A phenylalanine, set in a helix just ahead of a run of acidic residues, was the landmark of the site we explored on this target, a bacterial ABM domain-containing protein. Everything here, structures and binding outcomes alike, was predicted by computation, and none of it came from an assay.

The target's sequence was: MTVSVLLEGTLKDGERDGFTALLTEKFKLTKTFDGFQTIDLTYNVEDPNNWVITELWDSKEDYEKYLKFRQEDGTLDDVASVCASGPSVRIFDIVDTSS

Our starting point was an 82-residue helical minibinder: DNEALLKVLKEAKRAYRYVGAARKLVQEVKNKKKLRKYYAVFIEEFNALLEKREKSKYPEIFAEVVALFEELKEEMERKLSQ

Folding the sequences together gives this model.
């Protein structure tokens, strides 16, 4: 079942350009993983250091395999090192609200 | 100089983690189309590592991890040619 994934955190001051550049490069491989659908990096319009990455994956299992790769390759540690708070990960079932 | 050495050690450690993680992906991949995509991204990473070695005051620190990248490169090329 397709899942929505939210990663969120707040960057230390001055880290935004480097964070954007890092994820731009990392997302190249992300898009090749089984079950990948979409990924977007967003910044809070009222707090420019506050970020959310929104993702869609074919299943929780597909996403968790990808997350393990990013833990093993050091990307999660790099992200954590530039955050004042977070990152945190939440995974959601999608409910059909169309009629 | 201590700062330069620590930076190089950190860069080598990150490359080590990447190639180890990438090897698992290559071992598990089942189709050539996906393997070609992995290969393209891997080559970008390898070129970046080689550039870091070329510019480094301590290029010898990269020797082992560069060899691991070369081995994985050859493995992917063999699978793509089959």
């Amino acid at each position: 079942m397709t899942v929505s994934v939210l990663l969120e955190g707040t960057l230390k001051d001055g880290e935004r350009d480097g964070f954007t550049a890092l994820l731009t490069e990392k997302f190249k491989l992300t898009k090749t993983f089984d079950g990948f659908q979409t990924i977007d990096l967003t910044y809070n319009v009222e707090d420019p250091n506050n970020w959310v990455i929104t993702e869609l994956w074919d299943s929780k299992e597909d996403y968790e395999k990808y997350l393990k790769f990013r833990q093993e390759d050091g990307t999660l540690d790099d992200v954590a090192s530039v955050c004042a708070s977070g990152p945190s990960v939440r995974i959601f079932d999608i409910v059909d609200t169309s009629s | 100089d201590n700062e330069a050495l620590l930076k190089v050690l950190k860069e080598a450690k990150r490359a080590y983690r990447y190639v180890g993680a990438a090897r698992k992906l290559v071992q598990e991949v089942k189709n050539k189309k996906k393997l070609r995509k992995y290969y393209a991204v891997f080559i970008e990473e390898f070129n970046a590592l080689l550039e870091k070695r070329e510019k480094s005051k301590y290029p010898e620190i990269f020797a082992e991890v560069v060899a691991l990248f070369e081995e994985l490169k050859e493995e992917m090329e063999r699978k793509l040619s089959q």

The binder's first helix lay against that phenylalanine, the target's F69, and the acidic stretch from E72 to D78. Its second helix met the target between E25 and D34. Each variant was built on the working design, the best one so far, and compared with it. Substitutions always refer to the binder.

## Variant 1: positions 22 and 37

The predicted outcome of A22→P + K37→R was a large loss of binding. Before, A22 in the first helix had grazed the target's F69, and K37 in the second had rested on its T32. Afterwards, the binder could not be placed with confidence. Proline disrupts helical hydrogen bonding, which made it the natural suspect, although this pair could not settle the matter.

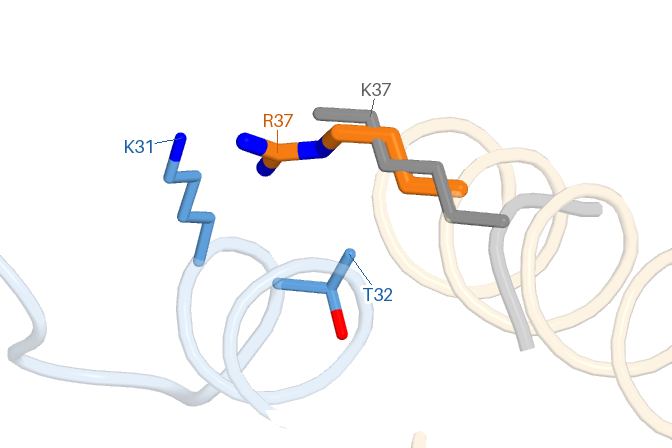
K37→R beside the target's K31 and T32, with the old side chain in gray, the new one in orange and target residues in blue. Only one of the repeated predictions is pictured each time, with dashes for its possible hydrogen bonds; only those that persist from model to model count as bonds in the text.

## Variant 2: position 21

With A21→G introduced, predicted affinity fell sharply. The alanine had nestled among the target's F69, E72 and D73, whereas glycine gave no reliable model of the complex. Removing that methyl group probably cost both a snug fit and some helix stability.

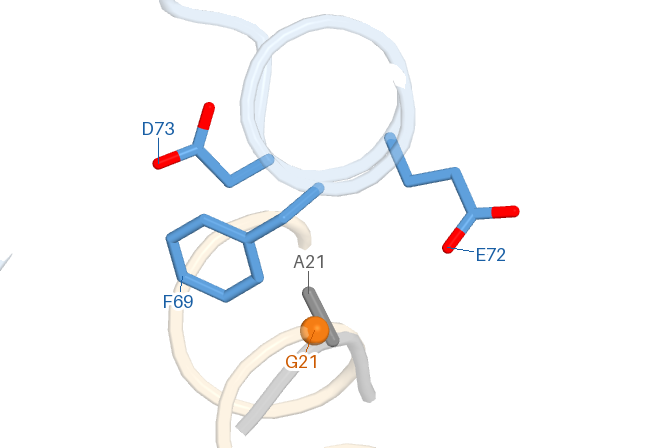
A21→G with the target's F69, E72 and D73.

## Variant 3: position 17

Now, when it came to R17→I, modelled binding got much worse. From the first helix, the arginine had hydrogen-bonded to the backbone of the target's Q71 and E72, lain against D73 and G74, and formed a salt bridge with D77. An isoleucine side chain can supply neither hydrogen bonds nor charge, which may be why no dependable arrangement emerged.

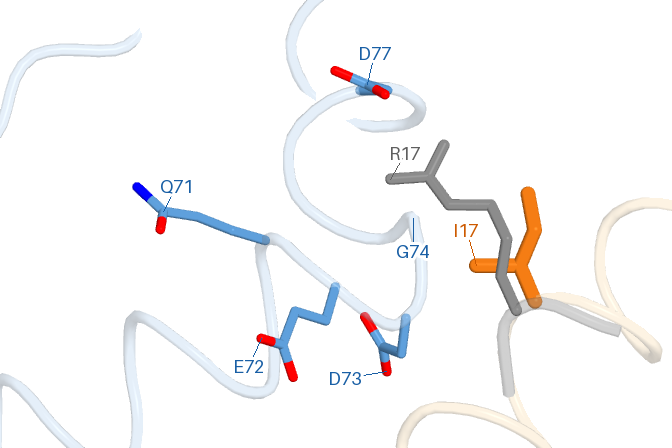
R17→I with the target's Q71, E72, D73, G74 and D77.

## Variant 4: positions 25 and 34

L25→I + K34→M, when placed in the working design, shifted predicted binding far in the unfavorable direction. The binder's L25 had leaned on the target's F33 and F69, and its K34 had paired with the target's D34. The variant's position on the target was uncertain. Either the reshaped hydrophobic side chain or the missing charge could have been responsible.

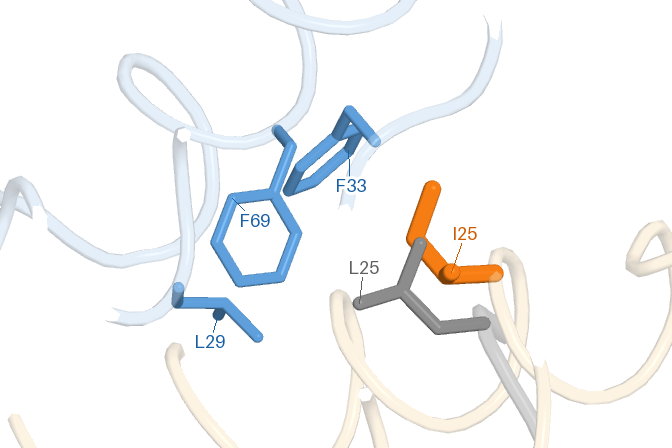
L25→I with the target's L29, F33 and F69.

## Variant 5: positions 28 and 38

Here was the call for E28→A + Y38→R: computed binding was up. Binder position 28, in the first helix, had no lasting contact either way. At position 38, in the second, arginine kept the tyrosine's contacts with the target's L29 and T32 and added hydrogen bonds to T32, including its backbone. Meanwhile, the binder's L25 traded F69 for L29, and its K37 eased away from T32.

The new hydrogen bonds offered a plausible explanation, but neither substitution was tested alone. We carried both into the working design.

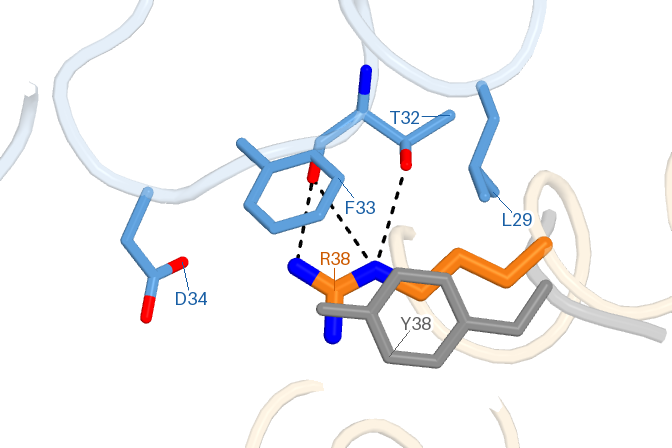
Y38→R with the target's L29, T32, F33 and D34.

## Variant 6: position 38

With R38→D, the binder was predicted to hold the target much less firmly. Aspartate still hydrogen-bonded to the target's T32, but lost the backbone bond and the close fit against L29 and T32. The binder's L25 swung back from L29 to F69, its R14 left G74, and its K34 lost the salt bridge to D34. A short, negative side chain seemed poorly suited to this spot near an acidic loop.

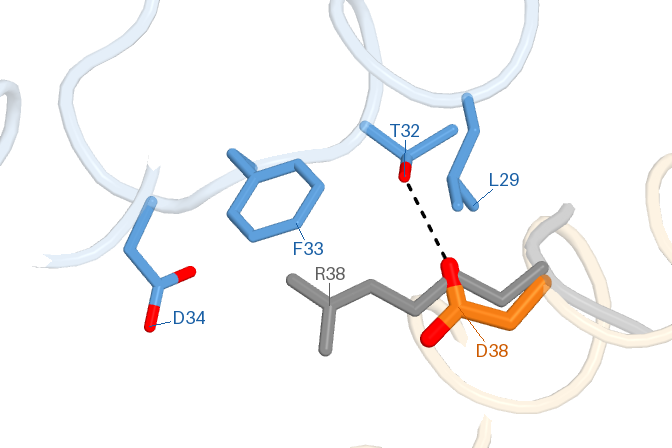
R38→D with the target's L29, T32, F33 and D34.

## Variant 7: position 22

The predicted outcome of A22→M was a gain in binding. Where alanine had only brushed the target's F69, methionine reached over and settled against L29. Its long, flexible, nonpolar side chain presumably covered hydrophobic surface that alanine could not reach. M22 joined the working design.

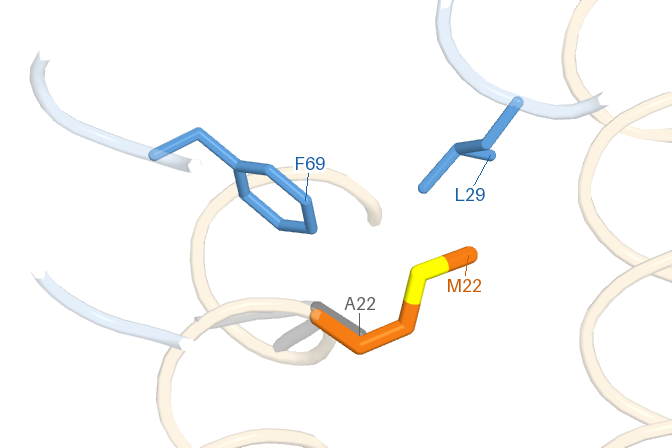
A22→M with the target's L29 and F69.

## Variant 8: positions 17 and 22

With R17→K + M22→I introduced, modelled affinity dropped steeply. Lysine stayed against the target's D73, but lost the backbone hydrogen bonds to Q71 and E72 and the salt bridge to D77. Isoleucine still met L29, though the binder's L25 no longer did. Positive charge alone apparently could not reproduce arginine's network, but either substitution might have contributed to the drop.

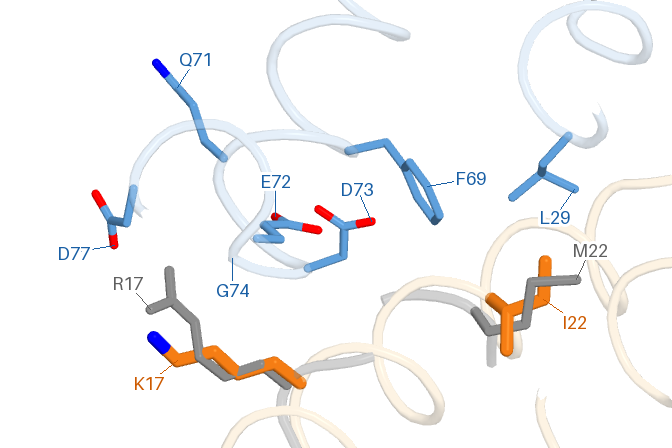
R17→K + M22→I with the target's L29, F69, Q71, E72, D73, G74 and D77.

## Variant 9: positions 18 and 37

When it came to Y18→I + K37→R, predicted binding got worse. In the first helix, Y18 had skimmed the target's D73, and isoleucine skimmed both D73 and K26. Arginine at position 37 sat more fully against T32 than lysine had. These small changes in contact did not explain the loss.

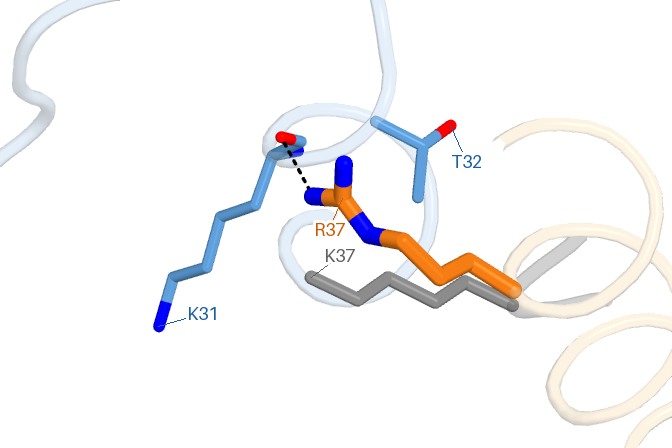
K37→R with the target's K31 and T32.

## Variant 10: position 68

L68→E, placed in the working design, left computed binding about where it was. This position, in the binder's third helix, made no sustained contact with the target as either residue, which likely explained why a new charge mattered so little. We kept leucine.

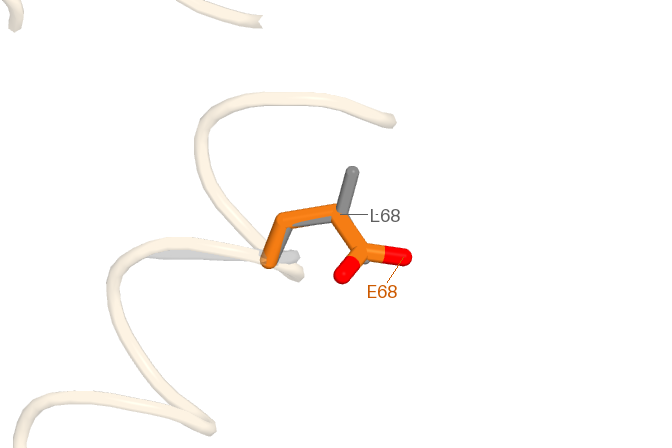
L68→E, with no target residue close enough to be drawn.

## Variant 11: position 20

The call for G20→N was that predicted binding was flat. Although position 20 sat next to the binder's A21, neither glycine nor asparagine engaged the target steadily. There appeared to be room for a side chain but little to gain from this one, and glycine stayed.

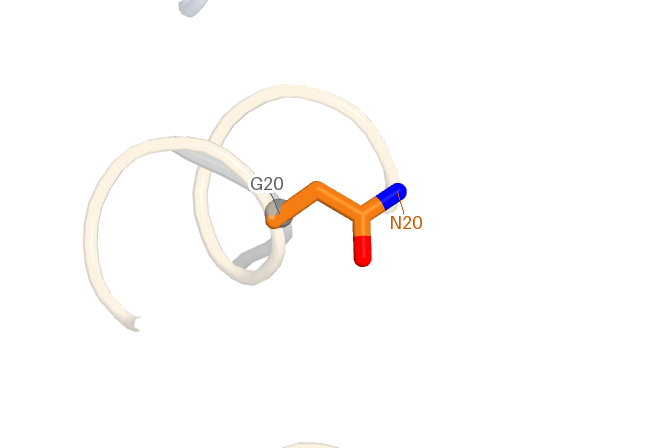
G20→N, with no target residue near enough to appear.

## Variant 12: position 21

With A21→F, the binder was expected to grip the target far less firmly. Alanine's fit among the target's F69, E72 and D73 gave way to a complex that could not be modelled reliably. The ring was probably too bulky. Taken with the glycine result, this suggested a space suited to about a methyl group.

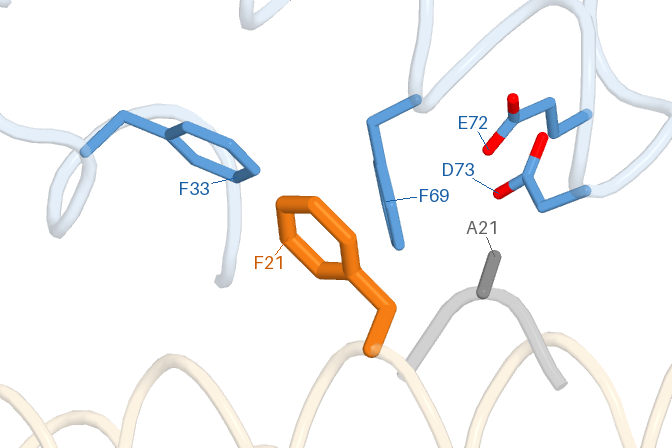
A21→F with the target's F33, F69, E72 and D73.

## Variant 13: positions 24 and 34

The modelled outcome of K24→F + K34→R was a loss of binding. Phenylalanine, in the first helix, gave up lysine's salt bridge to the target's E72 and found no steady partner. Arginine at binder position 34 kept the bridge to the target's D34, lay closer against it and added a hydrogen bond to the T32 backbone. The binder's R38 also paired with D34. Since that end gained contacts, suspicion fell on position 24.

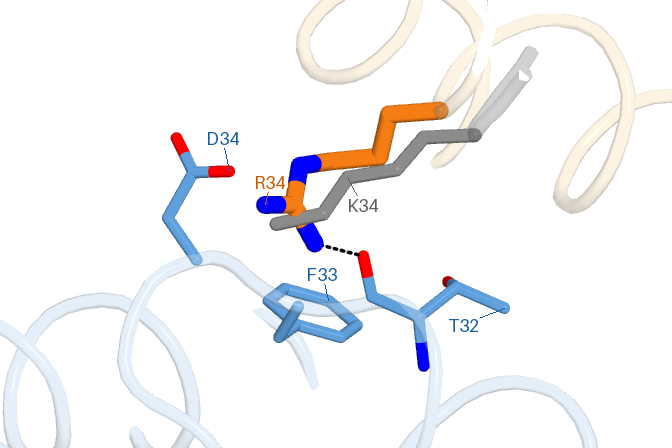
K34→R with the target's T32, F33 and D34.

## Variant 14: positions 17 and 18

With R17→L + Y18→K introduced, predicted affinity fell. Leucine remained against the target's D73 but lost arginine's backbone hydrogen bonds and its bridge to D77. Lysine, replacing a tyrosine that had hardly met D73, brought a positive charge near the target's K26. Both changes looked unhelpful, and their effects could not be separated.

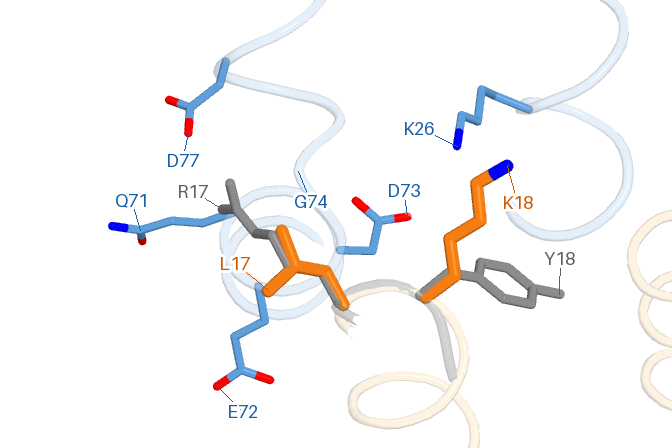
R17→L + Y18→K with the target's K26, Q71, E72, D73, G74 and D77.

## Variant 15: position 24

As for K24→L, computed binding got worse. The salt bridge to the target's E72 disappeared, leaving only a glancing contact. This time the substitution stood alone, and it agreed with the phenylalanine variant: a nonpolar side chain seemed a poor exchange for a positive charge facing that glutamate.

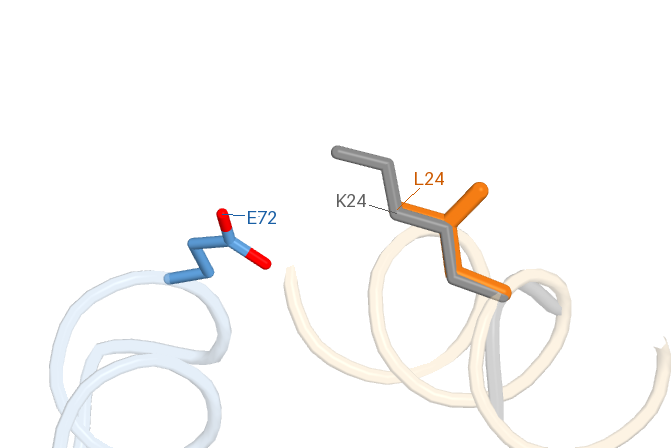
K24→L with the target's E72.

## Variant 16: position 44

E44→D, when placed in the working design, left predicted binding essentially unchanged. The glutamate, in the second helix, had formed a salt bridge with the target's K28 while sitting near the like-charged E25. The shorter aspartate engaged neither, so perhaps an attraction and a repulsion were lost together. We retained glutamate.

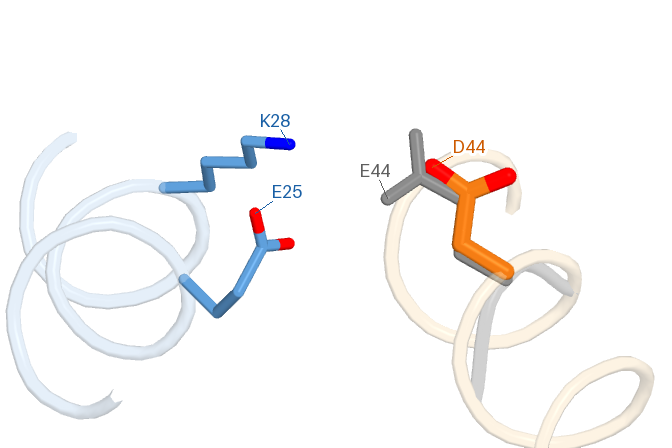
E44→D with the target's E25 and K28.

## Variant 17: positions 22 and 44

Here was the call for M22→K + E44→M: modelled binding was down, by a wide margin. Lysine only grazed the target's L29 and F69, and the binder's L25 and R38 also came away from L29, while its Y18 picked up F69. Methionine at position 44 lay against the target's K28 without a salt bridge. Because aspartate had lost that bridge harmlessly, a charge in the hydrophobic patch seemed the likelier cause.

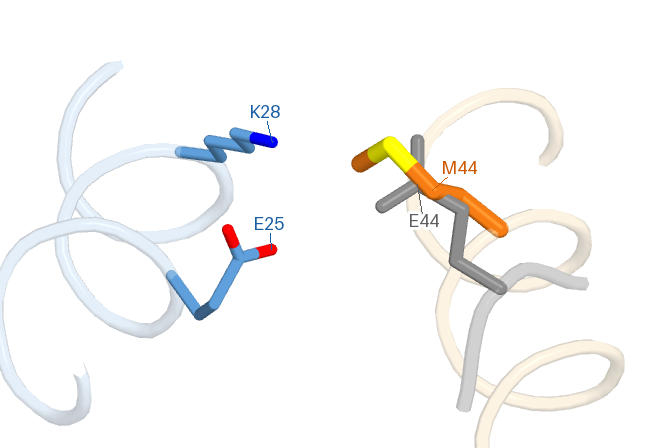
E44→M with the target's E25 and K28.

## Variant 18: position 37

With K37→R, the binder was predicted to hold the target about as firmly as before. Lysine had scarcely reached the target's T32, while arginine rested on it and hydrogen-bonded to the K31 backbone. The extra contacts brought no clear benefit, so lysine stayed. This result also pointed to A22→P and Y18→I as the probable sources of the earlier paired losses.

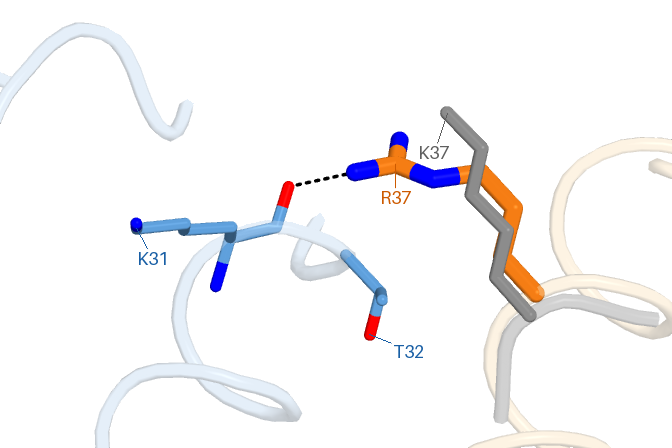
K37→R with the target's K31 and T32.

## Variant 19: positions 21 and 38

The predicted outcome of A21→V + R38→N was a large loss of binding. Alanine had fitted against the target's F69, E72 and D73, and arginine had spanned L29 and T32, but the variant had no trustworthy placement. Valine may have crowded the first site, and asparagine may have fallen short of the second.

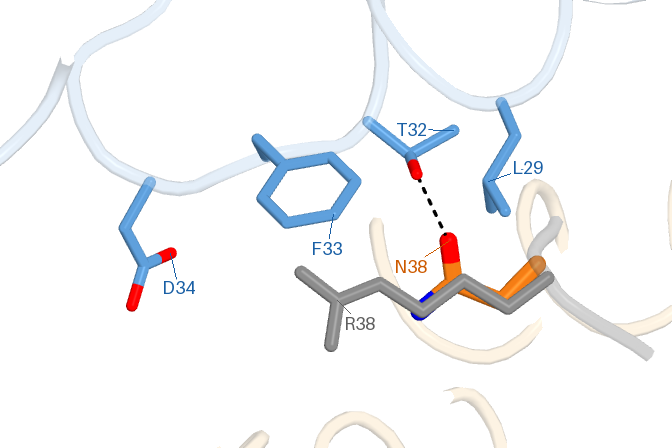
R38→N with the target's L29, T32, F33 and D34.

## What the target wanted

The best design overall was variant 7, carrying A22→M + E28→A + Y38→R. It was predicted to bind far better than the starting design, with a confidently modelled interface.

Its sequence was: DNEALLKVLKEAKRAYRYVGAMRKLVQAVKNKKKLRKRYAVFIEEFNALLEKREKSKYPEIFAEVVALFEELKEEMERKLSQ

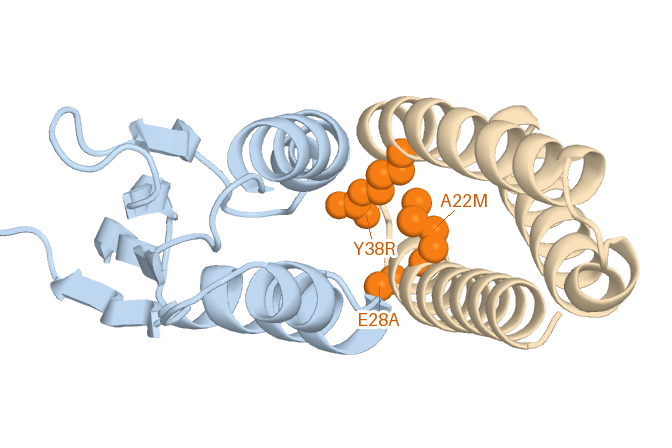
The final complex, with the target in pale blue, the binder in pale orange and side chains that differ from the start as orange spheres.

The predictions favored a nonpolar center: alanine at binder position 21, close against the target's F69, and methionine at 22, reaching L29. The binder's L25 covered L29, F33 and F69, and its V41 lay against K28 and L29, although neither was varied alone.

Around that center, they favored positive side chains facing acidic residues and exposed backbone. The binder's R17 engaged the target's Q71, E72 and D77, its K24 paired with E72, and its R38 combined contact with L29 and hydrogen bonds to T32. Its R14 and K34 added salt bridges to the target's D78 and D34. Binder positions 20, 37, 44 and 68 tolerated the single substitutions tried.

The predictions argued against glycine or bulk at position 21, replacing arginine at 17, a nonpolar residue at 24 and a short acidic one at 38. Less certainly, since the evidence came from pairs, they also discouraged proline or lysine at 22.